Researcher: The target is a ParB N-terminal domain-containing protein from Actinomycetes: MSQREFFQFLAYRWDVTKAQQIAATLPVHRFDPQPWFGWLNAVALNEEHISTVDLDRPIIAVRLREAEGNAMIIDGWHRIARAQREGVTALPIVVLSEDQEYQVRIFGGDKPGKHGS

The starting design is a 93-residue minibinder: QKDEEDISFILFENPDEQIQYMKALFFLMKKYLKKKREQGGLDEEQLEELEEILEMMEQLIKKMEKDDPDSNKEFIKEFIKLLKKFLKKVAKQ

Predicted starting complex, target first:
């Protein structure tokens, strides 16, 4: 159905499909999912999706310039949930720079949305 | 050994990545509340409740930065509880 993926948190929305395209050009690093299992309570997950996600698809985190470069996960929560179920101890991750984050941000902060928020 | 760039780049493989995530979320929540205050979409009681939640979340981040990592599970659990409370209150608007 939909070919485009988005991630939204409050007044910010990111184009995950575009983030994946950028991520394909970047180094892939190792991510330990175990410390993150508690966060699964804070995200909306599709239970049927968890068993079918591709664990080789990198988790995407983005650095936010206006948050002092602190990073935020915008893609990969179902993969973390699958890792919990299956005892997986390492997942691939890519981190987008502050400039790359801004490129994939649809709206939020000083980047207004066409839809008014 | 390795230079500082390699160490800095590996932050998402280190125990401190969760603090980074908490700080990013906290910043976005603060920015949301500031914008809502400027727009006038929330009454004063709602704003005070959300500000109290943010103050508690800030204190948890500060505790995690100075305390033994063994305590972090409980701080993260409480932070997530506050995050969910904030999001519920915002969704009712």
């Amino acid at each position: 159905m939909s070919q485009r993926e988005f991630f939204q948190f409050l007044a910010y929305r990111w184009d995950v499909t575009k983030a994946q395209q950028i991520a394909a050009t970047l180094p892939v690093h190792r991510f330990d999912p175990q410390p993150w299992f508690g966060w699964l309570n804070a995200v909306a997950l599709n239970e049927e999706h968890i068993s079918t996600v591709d664990l080789d698809r990198p988790i995407i985190a983005v650095r936010l310039r206006e948050a002092e470069g602190n990073a935020m996960i915008i893609d990969g929560w179902h993969r973390i949930a699958r890792a919990q179920r299956e005892g997986v101890t390492a997942l691939p991750i890519v981190v987008l720079s502050e400039d790359q984050e801004y490129q994939v941000r649809i709206f939020g902060g000083d980047k207004p949305g066409k839809h008014g928020s | 050994q390795k230079d500082e760039e390699d160490i800095s780049f590996i932050l998402f493989e280190n125990p401190d990545e969760q603090i980074q995530y908490m700080k990013a979320l906290f910043f976005l929540m603060k920015k949301y509340l500031k914008k809502k205050r400027e727009q006038g979409g929330l009454d004063e009681e709602q704003l005070e409740e959300l500000e109290e939640i943010l103050e508690m979340m800030e204190q948890l981040i500060k505790k995690m930065e100075k305390d033994d990592p063994d305590s972090n599970k409980e701080f993260i659990k409480e932070f997530i509880k506050l995050l969910k409370k904030f999001l519920k209150k915002v969704a009712k608007q």

Where does it sit?

Modeller: Its helices 2 and 4 cover a largely hydrophobic surface including target F9, L10, W36, W39 and M72, while helix 1 reaches toward target F31 and I93. All structures and outcomes here are computed predictions, untested by experiment.

Researcher: What does F12Y/Y32R do? Binder F12 in helix 1 contacts target F31, A61, A71, I93 and V95, and binder Y32 in helix 2 touches target L10.

Modeller: It is predicted to bind far worse, with no reliable pose. Both mutations add polarity against hydrophobic partners, which may be costly.

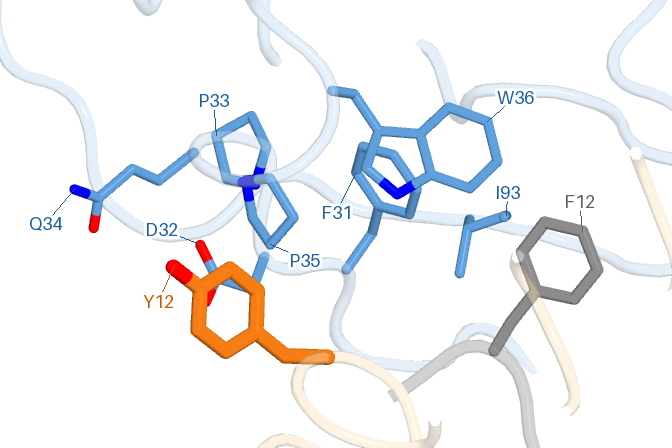
Binder F12→Y overlaid on the earlier pose near target F31 and I93, with the old side chain gray, the new one orange and target residues blue. The close-ups each come from a single predicted structure, whose polar contacts are dashed; the text counts only contacts that most of the models share.

Researcher: And F27→L/F79→E? F27 in helix 2 rests on target E66 and A67, F79 in helix 4 on target W39.

Modeller: Predicted binding is much worse, and the placement uncertain. A carboxylate is probably a poor replacement for a ring against tryptophan.

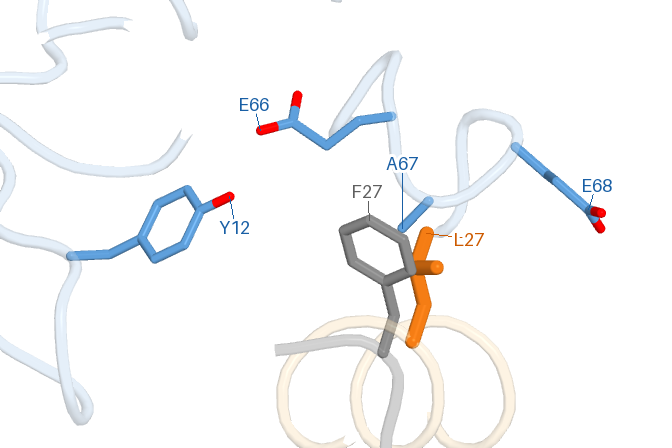
F27→L overlaid on the earlier pose near target E66 and A67.

Researcher: F9→V/V90→E? Binder F9 in helix 1 meets target H29, and V90 in helix 4 grazes target L10.

Modeller: This design is predicted to bind worse. Neither new residue keeps a steady contact, suggesting that these peripheral contacts contribute something.

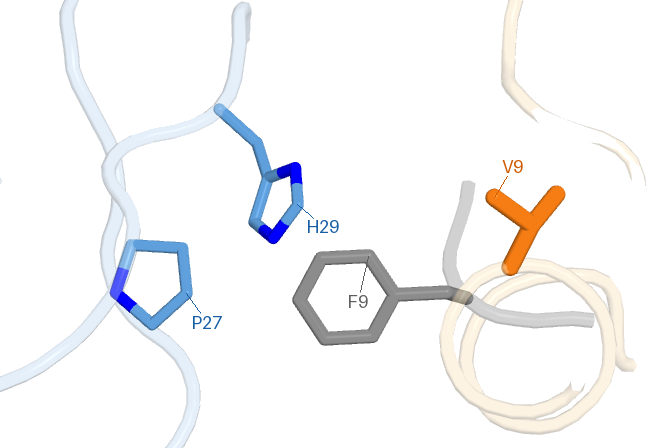
Binder F9→V near target P27 and H29.

Researcher: S8→T/Q18→D? S8 has no steady partner. Q18 in helix 2 lies against target P35 and W36, hydrogen-bonding to W39 and the P35 backbone.

Modeller: The prediction is far worse binding, without a dependable pose. Aspartate is shorter and lacks glutamine's side-chain donor, a plausible cause.

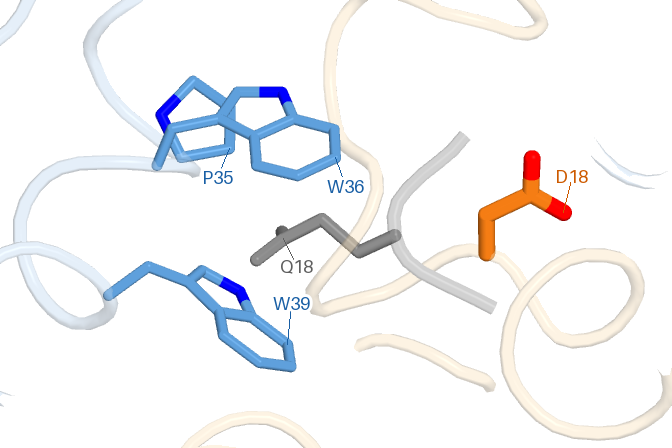
Q18→D overlaid on the earlier pose near target P35, W36 and W39.

Researcher: E13→L/L83→E? Loop residue E13 brushes target R30, and L83 in helix 4 contacts target F9.

Modeller: It is expected to bind much worse, and no clear pose emerges. Burying a charge against phenylalanine could explain that.

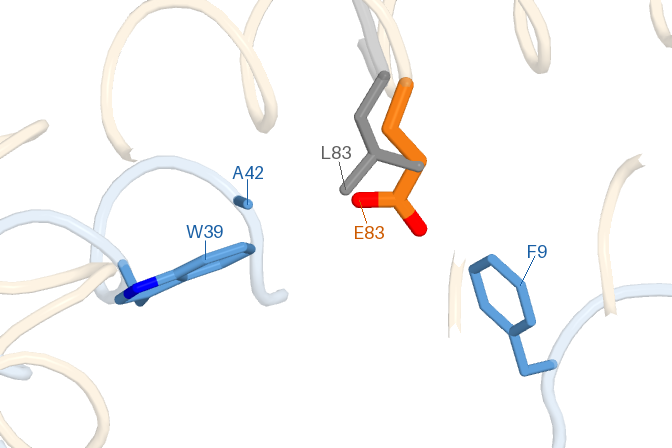
L83→E overlaid on the earlier pose near target F9 and W39.

Researcher: What about M22→V/A24→S in helix 2, where M22 touches target W39 and A24 target N70?

Modeller: Binding is predicted to be worse. V22 still reaches W39 and S24 hydrogen-bonds to N70, but binder Y21 loses target W77. The new bond may not repay the disturbed packing.

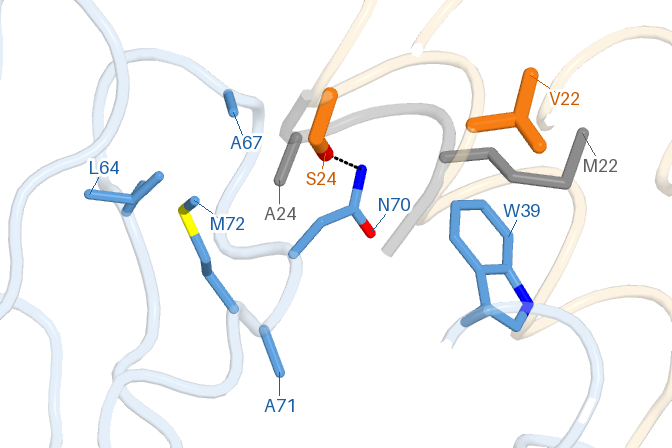
M22→V/A24→S near target W39 and N70.

Researcher: M22→Y/K23→S? M22 again borders target W39, while K23 lies along target N70.

Modeller: The pair is predicted to bind far worse, with no trustworthy placement. Tyrosine may crowd W39, or serine may fall short of N70.

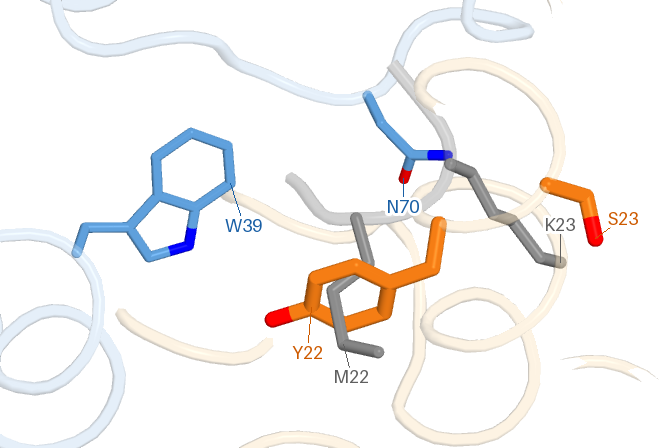
M22→Y/K23→S near target W39 and N70.

Researcher: L25→F/F79→P? L25 in helix 2 nestles among target F9, W39 and M72, and F79 also meets W39.

Modeller: Much worse binding is predicted, with the pose unresolved. Proline probably disrupts helix 4, and phenylalanine may overfill the leucine's space.

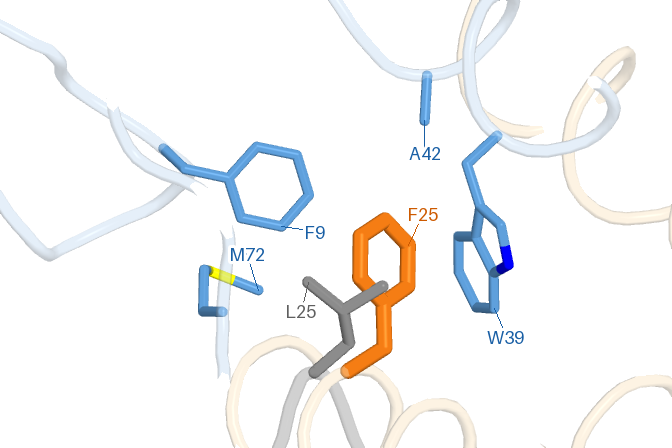
L25→F near target F9, W39 and M72.

Researcher: E13→A/F86→M? E13 only skims target R30, and F86 in helix 4 leans on target L10.

Modeller: This is predicted to bind far worse. Neither replacement holds a steady contact, though binder K31 gains target E66 and binder V90 settles on L10. Those shifts don't explain so large a drop.

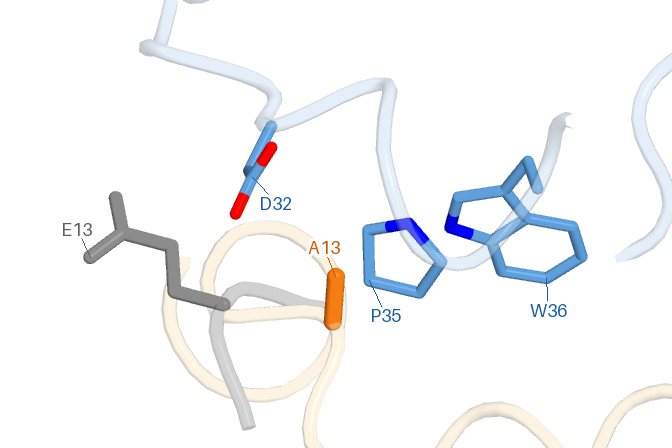
E13→A near target D32, P35 and W36, with the old binder overlaid on the new pose.

Researcher: K23→R/F79→L, at the contacts with target N70 and W39 respectively?

Modeller: Though both swaps are conservative, the design is predicted to bind much worse and has no reliable pose. W39 may need an aromatic partner at 79, but each replacement comes with a second mutation.

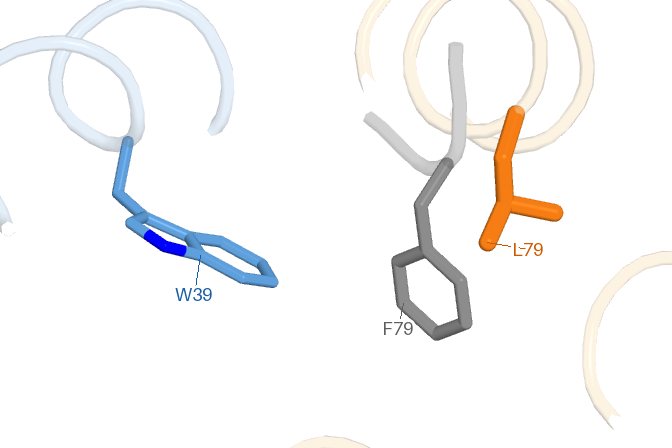
F79→L overlaid on the earlier pose near target W39.

Researcher: Q18→L/L28→F? Q18 has its hydrogen bonds to target P35 and W39, and L28 in helix 2 fits among target F9, Y12, L64 and M72.

Modeller: Predicted binding is far worse, the placement doubtful. Leucine cannot make those bonds, and the ring may be too bulky for the pocket.

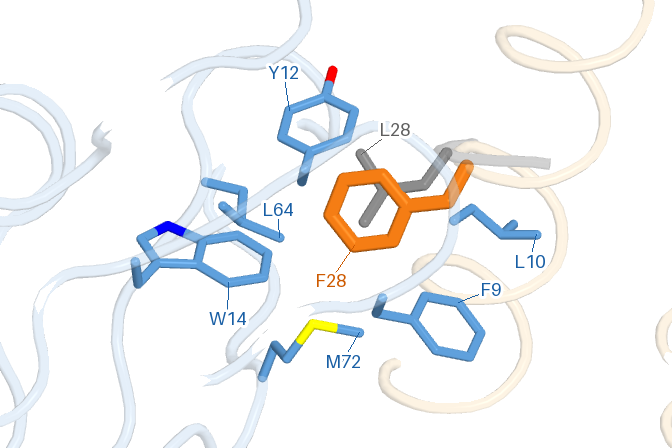
L28→F near target F9, Y12, L64 and M72.

Researcher: E13→Q/M22→E, changing the light touch on target R30 and the contact with target W39?

Modeller: It is predicted to bind far worse, with no settled pose. Charge beside W39 is a likely burden, although losing E13's charge could also matter.

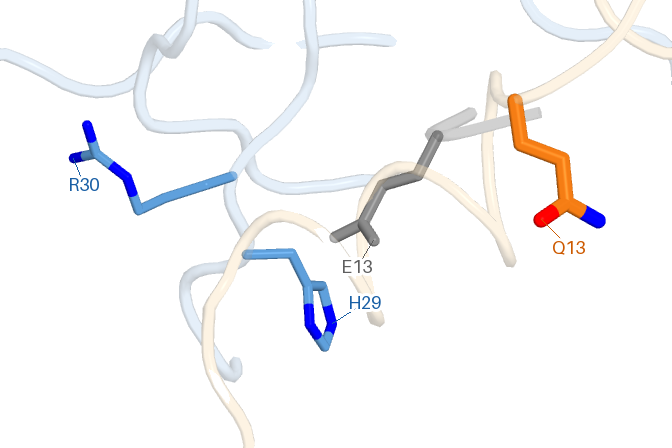
E13→Q near target H29 and R30.

Researcher: E17→D/Y32→N in helix 2? E17 grazes target W36, and binder Y32 covers target L10.

Modeller: The model predicts much worse binding. Both contacts persist, but binder A24 loses target N70 and binder M29 loses target F9. Aspartate and asparagine are poor helix formers, so the helix may sit less well.

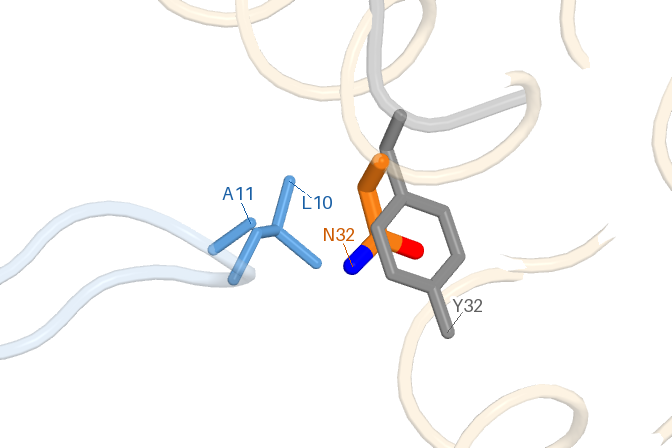
Y32→N near target L10 and A11.

Researcher: F12→L/K31→R? Binder F12 occupies the patch around target F31 and I93, and K31 in helix 2 touches target Y12 and G109.

Modeller: This design is predicted to bind better and becomes the baseline. L12 keeps only I93, while R31 stays on G109 and hydrogen-bonds to target Y12. Binder F27 shifts from target E66 to E68. Arginine's new bond may help, but the mutations can't be credited separately.

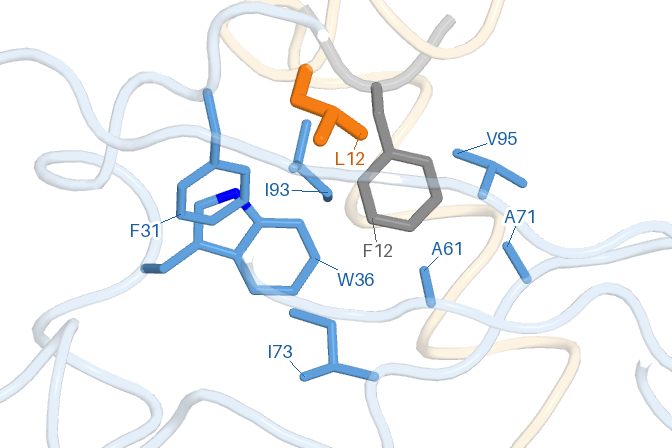
F12→L near target F31, A61 and I93.

Researcher: From that baseline, F27→L/D67→V? F27 now contacts target A67 and E68, and binder loop residue D67 has no steady partner.

Modeller: It is predicted to bind about the same, so the baseline stays. L27 keeps both contacts and V67 makes none. The ring seems dispensable here, which points to F79→E in the earlier pairing.

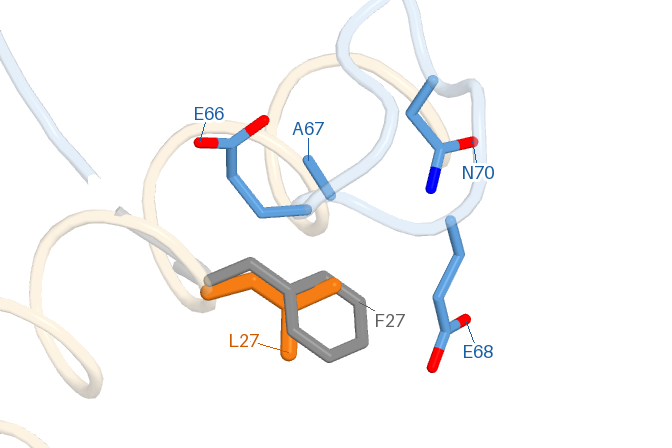
F27→L near target A67 and E68.

Researcher: M22→I/K23→Q, again facing target W39 and N70?

Modeller: Far worse binding is predicted. I22 retains W39, but Q23 scarcely reaches N70. Binder A24 loses N70, and binder K84 loses its hydrogen bond to the target N41 backbone, while binder L83 gains W39 and A42. Branched isoleucine may be shifting the helices.

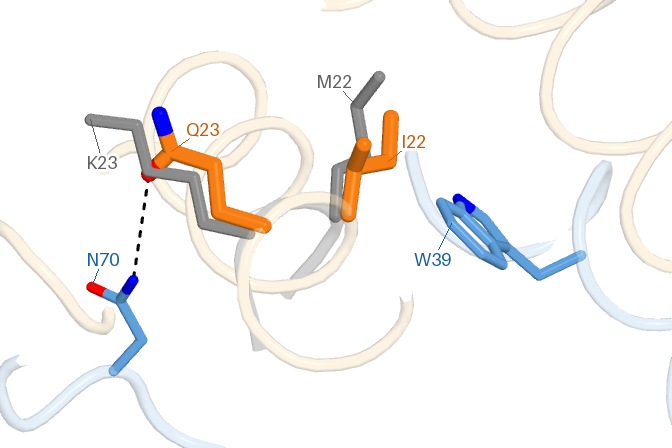
M22→I/K23→Q near target W39 and N70.

Researcher: F9→W/M29→Q? Binder F9 has no steady contact in this baseline, and M29 in helix 2 touches target F9 and L10.

Modeller: It is predicted to bind much worse. W9 merely brushes target R30, and Q29 keeps only L10. Binder K23 and A24 lose target N70, and binder L25 loses target M72. A polar residue at 29 may unseat the helix.

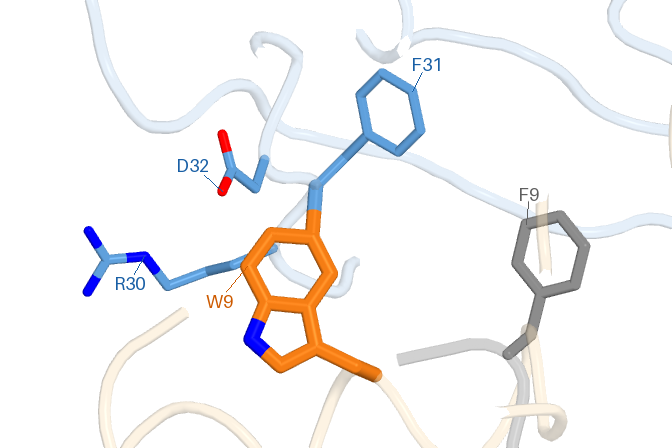
Binder F9→W near target R30 and F31, with the old binder overlaid on the new pose.

Researcher: Q18→V/M22→I? Q18 contacts target P35 and W36 and hydrogen-bonds to W39, which M22 also touches.

Modeller: Predicted binding is far worse. Both replacements touch W39, but the hydrogen bond is gone, as is binder K84's bond to target N41. Both M22→I designs lose the latter, hinting that isoleucine displaces helix 4.

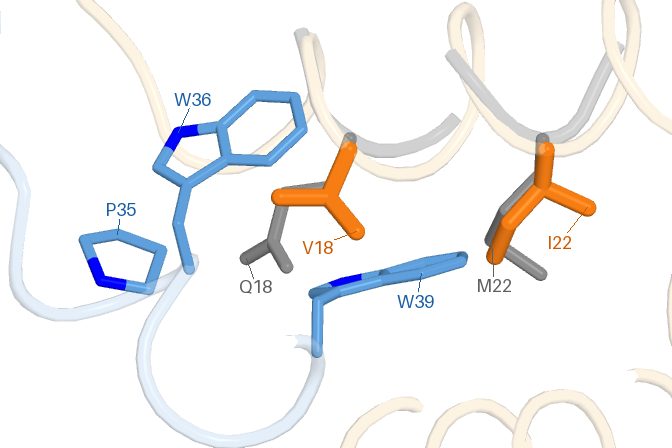
Q18→V/M22→I near target P35, W36 and W39.

Researcher: E17→F/Q20→S in helix 2? E17 has just its glancing contact with target W36, and Q20 rests on target N70.

Modeller: The design is predicted to bind better and becomes the baseline. F17 packs against target F31, W36, I73 and I93, and S20 hydrogen-bonds to N70 and the A71 backbone. Binder N14 gains target P35, and binder A24 gains target M72. The ring plausibly fills space vacated by F12→L, while small serine may let the helix approach closer.

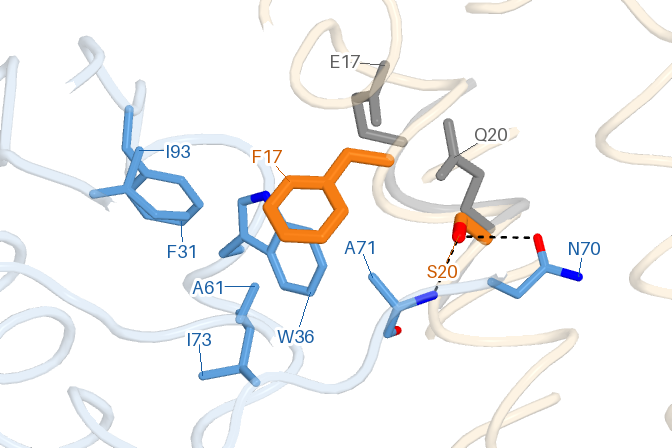
E17→F/Q20→S near target F31, W36, N70, A71 and I93.

Researcher: Which design is best overall?

Modeller: That one, carrying F12→L/E17→F/Q20→S/K31→R. It is predicted to bind far better than the start, with a confidently modelled interface: QKDEEDISFILLENPDFQISYMKALFFLMKRYLKKKREQGGLDEEQLEELEEILEMMEQLIKKMEKDDPDSNKEFIKEFIKLLKKFLKKVAKQ

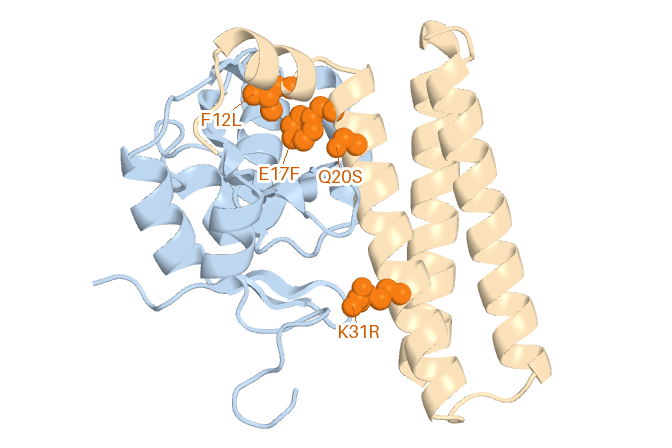
The final complex, with the target pale blue, the binder pale orange and the mutated side chains as orange spheres.

Researcher: So what does this target want from a binder?

Modeller: The predictions favor a hydrophobic face on helix 2. Binder Y21, M22, L25, L28 and M29 cover target F9, L10, W36, W39 and M72, supported by F79, I80, L83 and L87 from helix 4. They also favor an aromatic at binder 17, alongside leucine at 12, for the patch around target F31 and I93. At the edges, they favor glutamine at 18, serine at 20 bonding to target N70 and A71, lysine at 23 and 84, and arginine at 31. Position 27 appears to accept leucine or phenylalanine.

They disfavor charge against target W39 or F9, proline in helix 4, bulkier rings at 25 and 28, small or charged polar residues at 32, and every replacement tried for M22. Since all mutations come in pairs, each single-position preference remains an inference.